Target, UspA domain protein from Chloroflexota: MTEQRAAPVRILVCISEEEQSQAVIRYAARVGVELGAELLALHVEPPGAATRRSARAAQQLERNLRLARDLGAHVRVIDSHRVVDSILRYAHDHNVQRIIVGKPRPRTWRHWFTGDIVTRLLRETDIPIEVAPGVAEEQITVGG

Starting nanobody, numbered sequentially along its chain: EVQLVESGGGLVQAGGSLRLSCVASGINLSSNIMAWYRQPPGNERDWVATILDDLGFYADSVKGRFTVSRDNAKNTLYLQMNSLEPEDTATYYCWDMNNDIWGQGTLVTVSS

A model of the two together, with the target as the first chain:
Amino acid sequence: MTEQRAAPVRILVCISEEEQSQAVIRYAARVGVELGAELLALHVEPPGAATRRSARAAQQLERNLRLARDLGAHVRVIDSHRVVDSILRYAHDHNVQRIIVGKPRPRTWRHWFTGDIVTRLLRETDIPIEVAPGVAEEQITVGG
Amino acid sequence: EVQLVESGGGLVQAGGSLRLSCVASGINLSSNIMAWYRQPPGNERDWVATILDDLGFYADSVKGRFTVSRDNAKNTLYLQMNSLEPEDTATYYCWDMNNDIWGQGTLVTVSS
């Protein structure tokens, strides 16, 4: 009788500059512990995004990337206009077995017409796509 | 005011143990993501450990030797440091990631 060893599992969390990425990253870290999986974290940075981004969004992105690192993720930032293609290429190159994303949120009517990344991921890969449950309510944190 | 105050540092011989404490005031730690960092003399701060709920995450250099925990009743974060080595010598800081608040640090010196 041959004992099979579990293959190493890699899961990928997609990080945005949005506050909801905090909850998504926390969820992905818990899934990683549950599965004994290596956690990978990816942010795709379109050209010029850093220049256009507000100070608040820049701080939020920095907090999100630091959270992923402090939860033991291997963090990568890729410069590309092709967000979905970059996610899928990275996932294939690293043998990712699950991609974790945040819930699609209502956006301006312009974003509605251009489609959302989750819909495109679901269409373009057989890698399981998991939407993180229970996104926390948005809060403005005030010291003291 | 929100404050984090570390304590428990000191001089210890290699192979020894210490437990650091970080007491919070003005905030409840129970649902926050809390971390320990350390700054060796003349170097930058390095991540040591993070607690998320009841799950601990550790830098490779301390894995198996250090344990992060918290006591919600005392509103206190702990770092149990075992099998200490001279390279663990540093000022240790606790950090509340949710509020981006740092303590002032506690010095740990590990002698040969």

Every structure and outcome here is a computed prediction, not a measurement.

## Variant 1

What happens when the nanobody takes the swap D53N in CDR2?

Result: It comes out far behind the parent in the prediction. D53 forms a salt bridge with R30, on a target helix, whereas the variant has no reliable binding pose. Asparagine keeps roughly the same shape, so the lost negative charge is the likely cause.

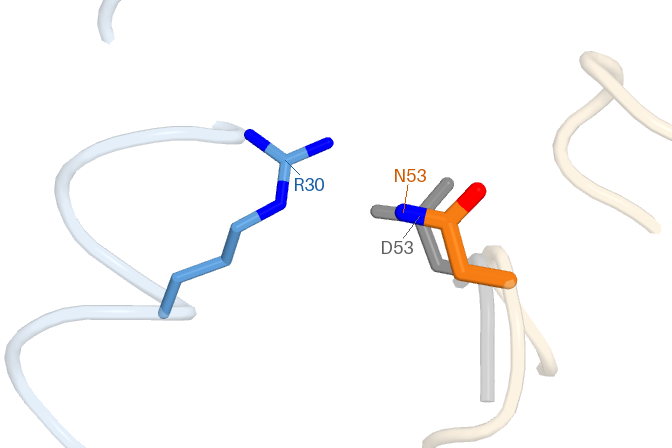
D53N overlaid on the parent's pose near R30, with the old side chain gray, the new one orange and target residues blue. Only one of the repeated predictions is pictured each time, with dashes for its possible hydrogen bonds; the description keeps to bonds found in a majority of the models.

## Variant 2

How does D53Y fare at the same position?

Result: The predicted effect is strongly negative, and the model cannot place the nanobody with confidence. Tyrosine can stack against arginine, but its neutral ring apparently cannot replace the salt bridge to target R30.

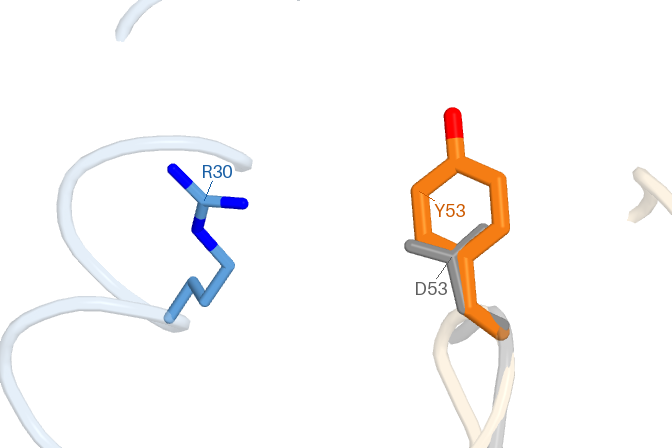
D53Y beside target R30.

## Variant 3

What about D53G, which removes the side chain?

Result: This variant scores far below the parent, again without a dependable pose. Similar, larger and smaller replacements all lose, which points to what they share: no charge to pair with target R30.

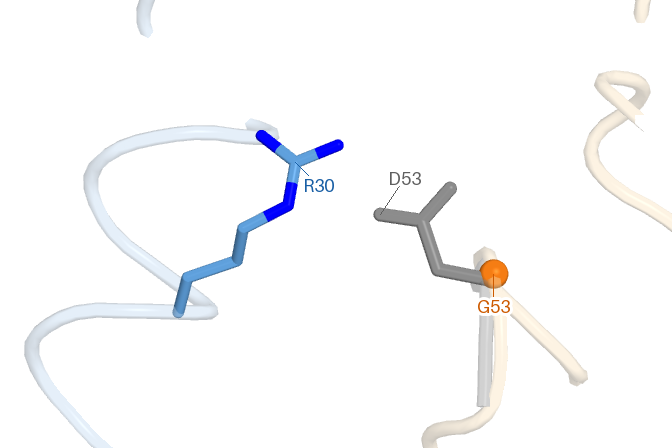
D53G overlaid on the parent's pose near target R30.

## Variant 4

What do I33Q in CDR1 and W95E in CDR3 do together?

Result: The pair comes out well behind in the prediction. Q33 keeps isoleucine's packing against target R26 and adds a hydrogen bond. E95 forms a salt bridge with target R66, where tryptophan offers packing. Meanwhile, the nanobody's framework residue Y37 stops packing against target D70. The new polar bonds may not repay the lost packing, though neither swap can be blamed individually.

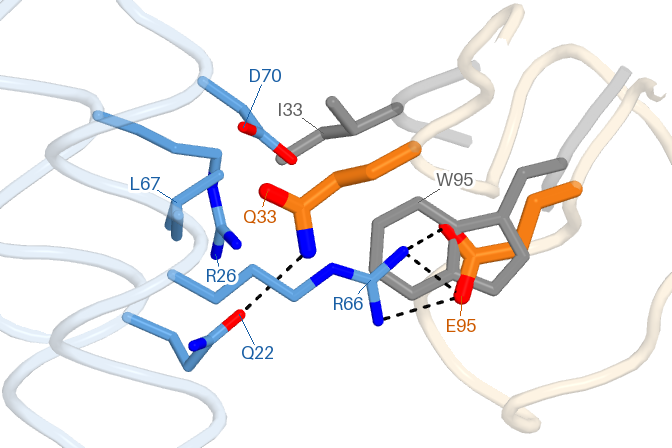
I33Q and W95E with target Q22, R26, R66, L67 and D70.

## Variant 5

How does the CDR2 swap L52G compare with the parent?

Result: It scores far below. L52 nestles among target R26, R30 and L71, and with glycine no convincing pose emerges. Leucine suits both another leucine and the hydrocarbon stems of arginines, so removing it probably leaves a gap.

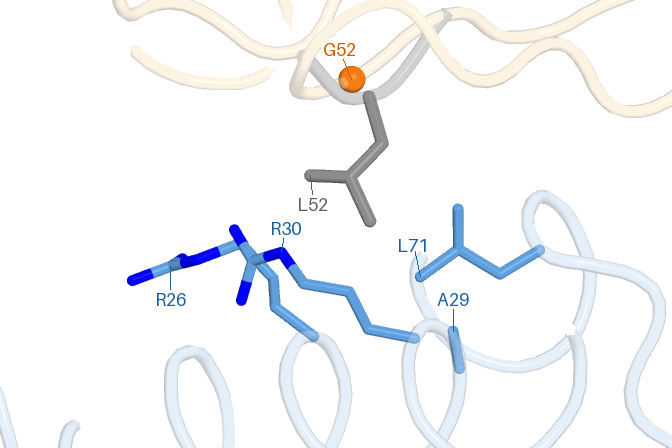
L52G overlaid on the parent's pose near target R26, A29, R30 and L71.

## Variant 6

What follows from combining L52P and F57Y in CDR2?

Result: The predicted effect is heavily negative, and the pose becomes uncertain. In the parent, L52 and F57 both touch target L71, and F57 also covers target A29 and V33. Proline shortens the reach and constrains the backbone, while tyrosine brings a hydroxyl to a nonpolar patch. Either could be responsible.

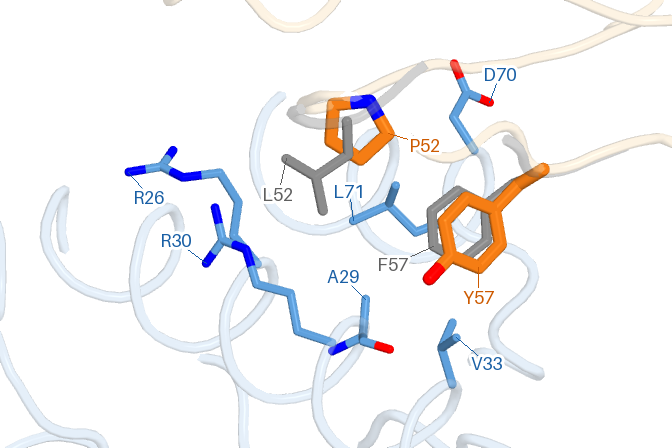
L52P and F57Y overlaid on the parent's pose near target R26, A29, R30, V33 and L71.

## Variant 7

What is the effect of N99T in CDR3?

Result: The variant falls far behind in the prediction and has no trustworthy pose. N99 makes no consistent contact with the target, so contacts do not explain this. It may help shape the loop.

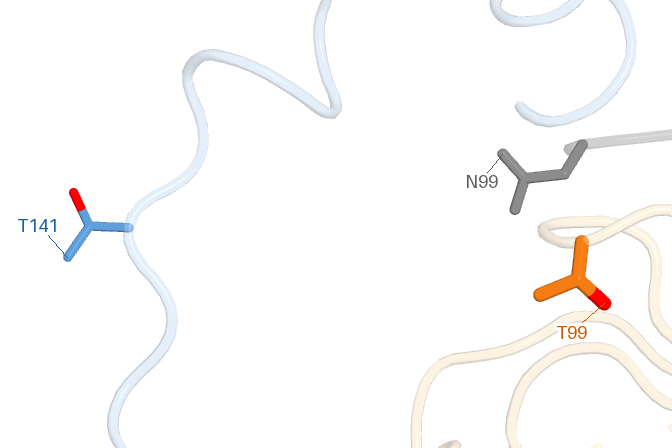
N99T with target T141.

## Variant 8

How does I33D in CDR1 fare?

Result: It comes out ahead in the prediction and becomes the parent. Isoleucine only packs against target R26, whereas aspartate forms a salt bridge with it. That charge pairing appears to outweigh a loss elsewhere, as the nanobody's M97 no longer touches target L67.

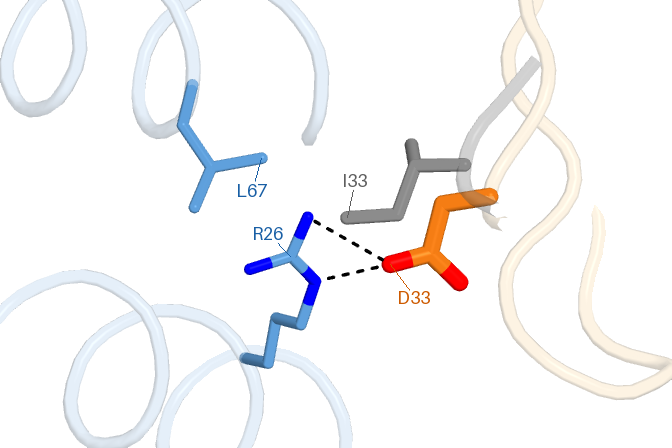
I33D with target R26 and L67.

## Variant 9

What does D53A do in the parent carrying D33?

Result: It scores below the parent. A53 only grazes target R30, the salt bridge is gone, and the nanobody's L52 also loses its packing on that arginine. The drop is milder than for the earlier swaps here, perhaps because D33 helps hold the pose, but the parents differ, so alanine cannot be ranked directly against them.

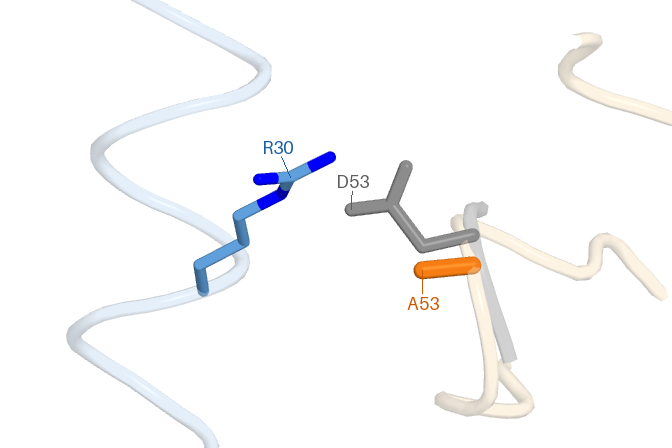
D53A beside target R30.

## Variant 10

What happens with L29I in CDR1 plus M97F in CDR3?

Result: The predicted effect is positive, and both swaps pass into the new parent. Nanobody position 29 has no lasting target contact before or after. M97 rests on target D70, while F97 packs against target Q22, R63 and L67 and makes a backbone hydrogen bond to R63. The ring's broader contact is a plausible benefit, but the swaps are not tested separately, so L29I may contribute.

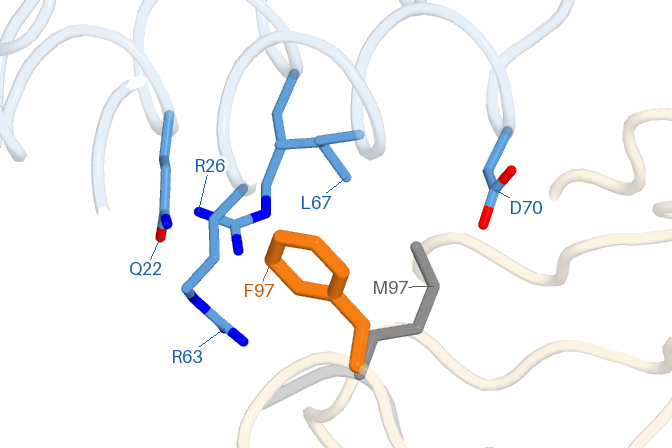
M97F with target Q22, R26, R63, L67 and D70.

## Variant 11

How do L55V in CDR2 and D100N in CDR3 fare together?

Result: They come out far behind in the prediction. L55 lies against target R30 and V33, but the shorter valine keeps no regular contact. Nanobody position 100 just brushes target R63 with either residue. Lost reach at 55, lost negative charge at 100, or both could account for the drop.

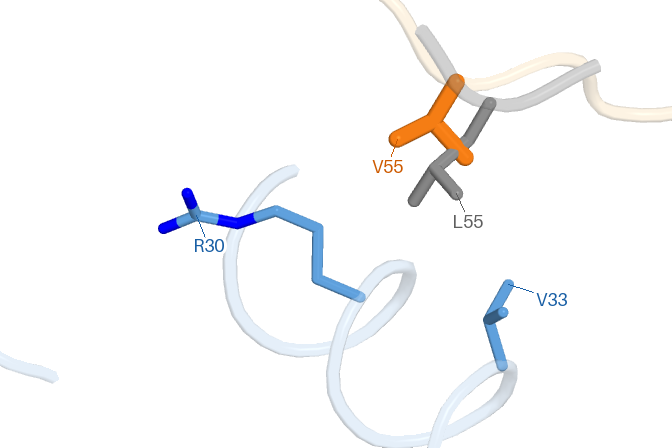
L55V with target R30 and V33.

## Variant 12

What about D100Y alone?

Result: It scores well below the parent. Tyrosine packs against target R63, which aspartate hardly touches. However, the nanobody's F97 loses its packing on target Q22 and its backbone hydrogen bond to R63, and its L55 leaves target R30. The added contact seems to disturb more useful ones, and removing an acid near arginine may also hurt.

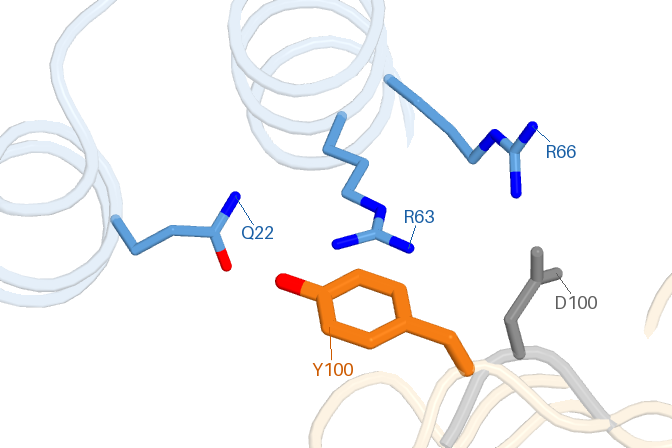
D100Y with target Q22, R63 and R66.

## Variant 13

How does L52F in CDR2 compare?

Result: The predicted effect is sharply negative. Phenylalanine touches the same target residues as leucine, R26, R30 and L71, so the contacts give no explanation. Together with the glycine result, this suggests a space that fits leucine's size and shape.

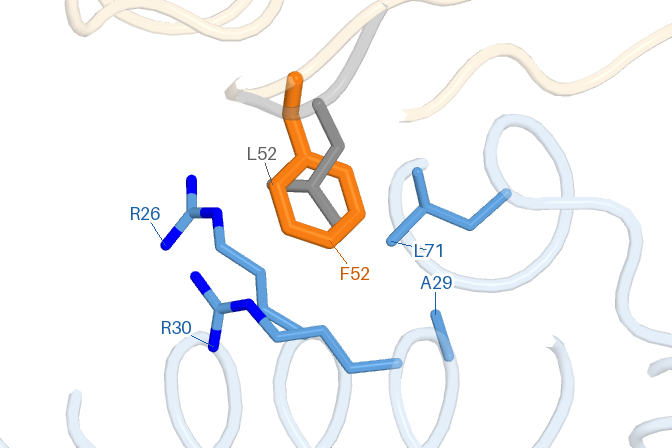
L52F with target R26, A29, R30 and L71.

## Variant 14

What does adding a hydroxyl through F97Y do in CDR3?

Result: The variant lands far behind in the prediction. The ring gives up target Q22 and R63, including the backbone hydrogen bond, and instead packs on target R66, L67 and D70, hydrogen bonding to D70. The nanobody's D100 gains a salt bridge with target R63, while its L55 loses target R30. The hydroxyl may draw the ring into a poorer position that the new polar bonds cannot offset.

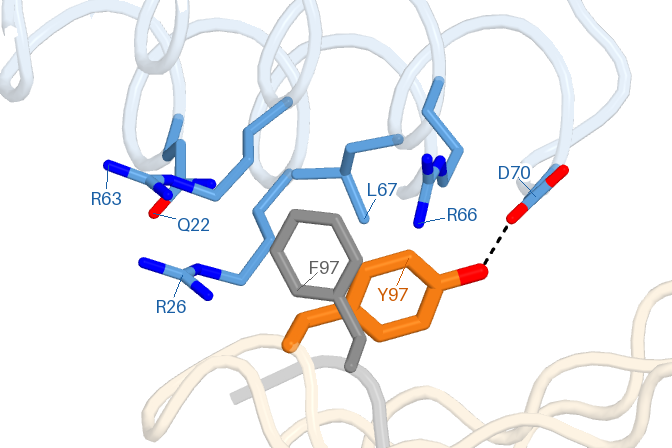
F97Y with target Q22, R26, R63, R66, L67 and D70.

## Variant 15

What comes of pairing D33V in CDR1 with L55R in CDR2?

Result: The pair scores far below the parent, with no well-defined pose. Valine cannot keep D33's salt bridge to target R26. Arginine puts a positive charge where L55 packs against target R30 and V33, and may be repelled by R30. Their separate effects are unknown.

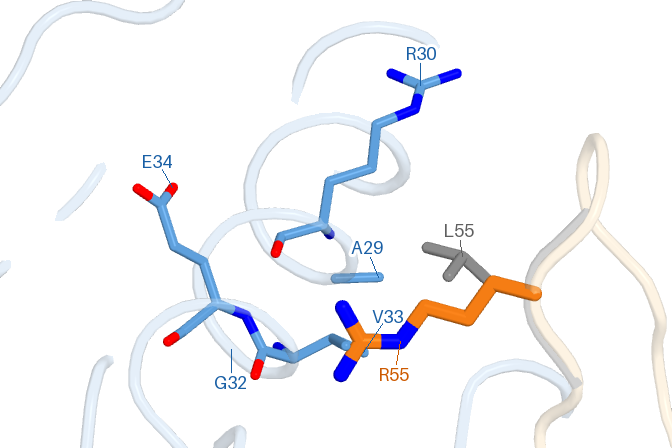
L55R overlaid on the parent's pose near target A29, R30, G32, V33 and E34.

## Variant 16

How does W95D in CDR3 fare?

Result: Its predicted effect is large and negative. Tryptophan's packing on target R66 gives way to a salt bridge. The nanobody's D100 also pairs with R66, and its F97 gains contact with that arginine while losing target Q22. As with the variant containing W95E, an acid finds R66 yet the design loses, suggesting that the broad ring matters more here than charge pairing.

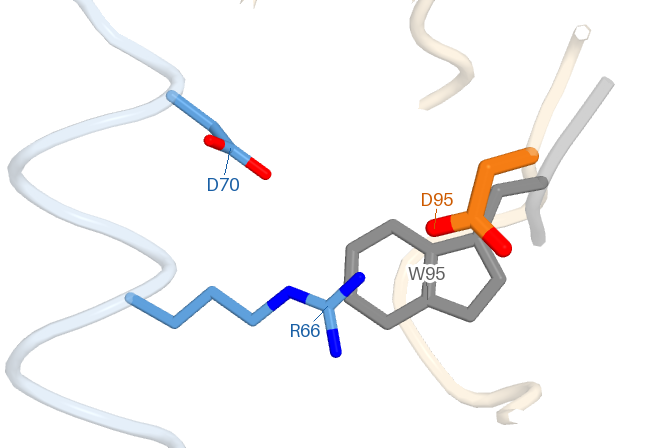
W95D with target R66 and D70.

## Variant 17

What happens when F57Y in CDR2 accompanies F97Y in CDR3?

Result: The variant comes out far behind in the prediction, without a settled pose. Hydroxyls are added both to the ring covering target A29, V33 and L71 and to the ring against target Q22, R63 and L67. F97Y is already very costly alone, so the part played by F57Y remains unclear.

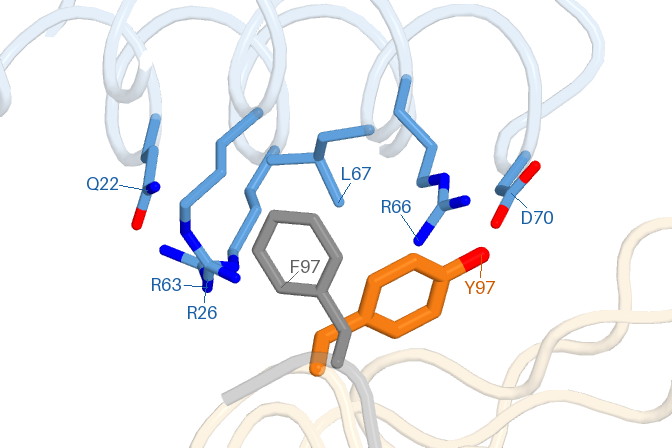
F97Y overlaid on the parent's pose near target Q22, R26, R63, R66, L67 and D70.

## What the predictions favor

The best design is variant 10, carrying L29I, I33D and M97F. It scores far above the starting nanobody, and its interface is predicted with confidence.

Final sequence: EVQLVESGGGLVQAGGSLRLSCVASGINISSNDMAWYRQPPGNERDWVATILDDLGFYADSVKGRFTVSRDNAKNTLYLQMNSLEPEDTATYYCWDFNNDIWGQGTLVTVSS

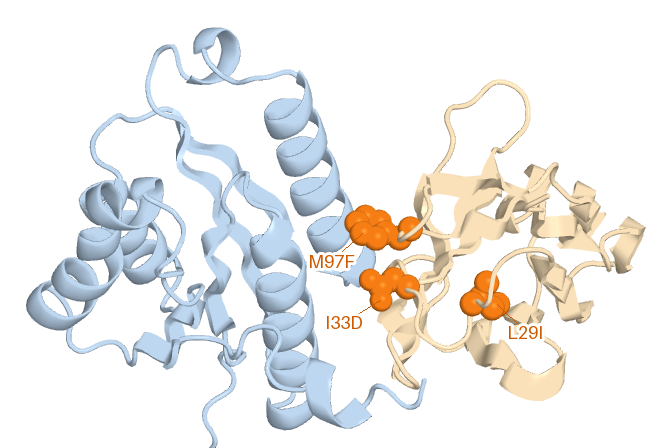
The final complex, with the target pale blue, the nanobody pale orange and the changed side chains as orange spheres.

The target presents a largely helical surface of arginines and nonpolar patches. The predictions favor aspartate at nanobody positions 33 and 53, paired with target R26 and R30. Beside these, they favor leucine at 52, fitted among target R26, R30 and L71. The nanobody's L55 and F57 cover the patch around target V33, although swaps at those two positions are only tested alongside others.

In CDR3, the favored side chains are aromatic: W95 against target R66, and F97 against target Q22, R63 and L67. Nanobody residues Y37, W47 and T50, never varied here, surround target D70, with Y37 hydrogen bonding to it and T50 to its backbone.

The predictions argue against removing the charge at nanobody position 53, shrinking or enlarging L52, trading W95 for an acid, or adding a hydroxyl to F97. N99 and D100 also seem best kept despite having little or no direct contact. An added salt bridge or hydrogen bond appears unlikely to help when it displaces good packing.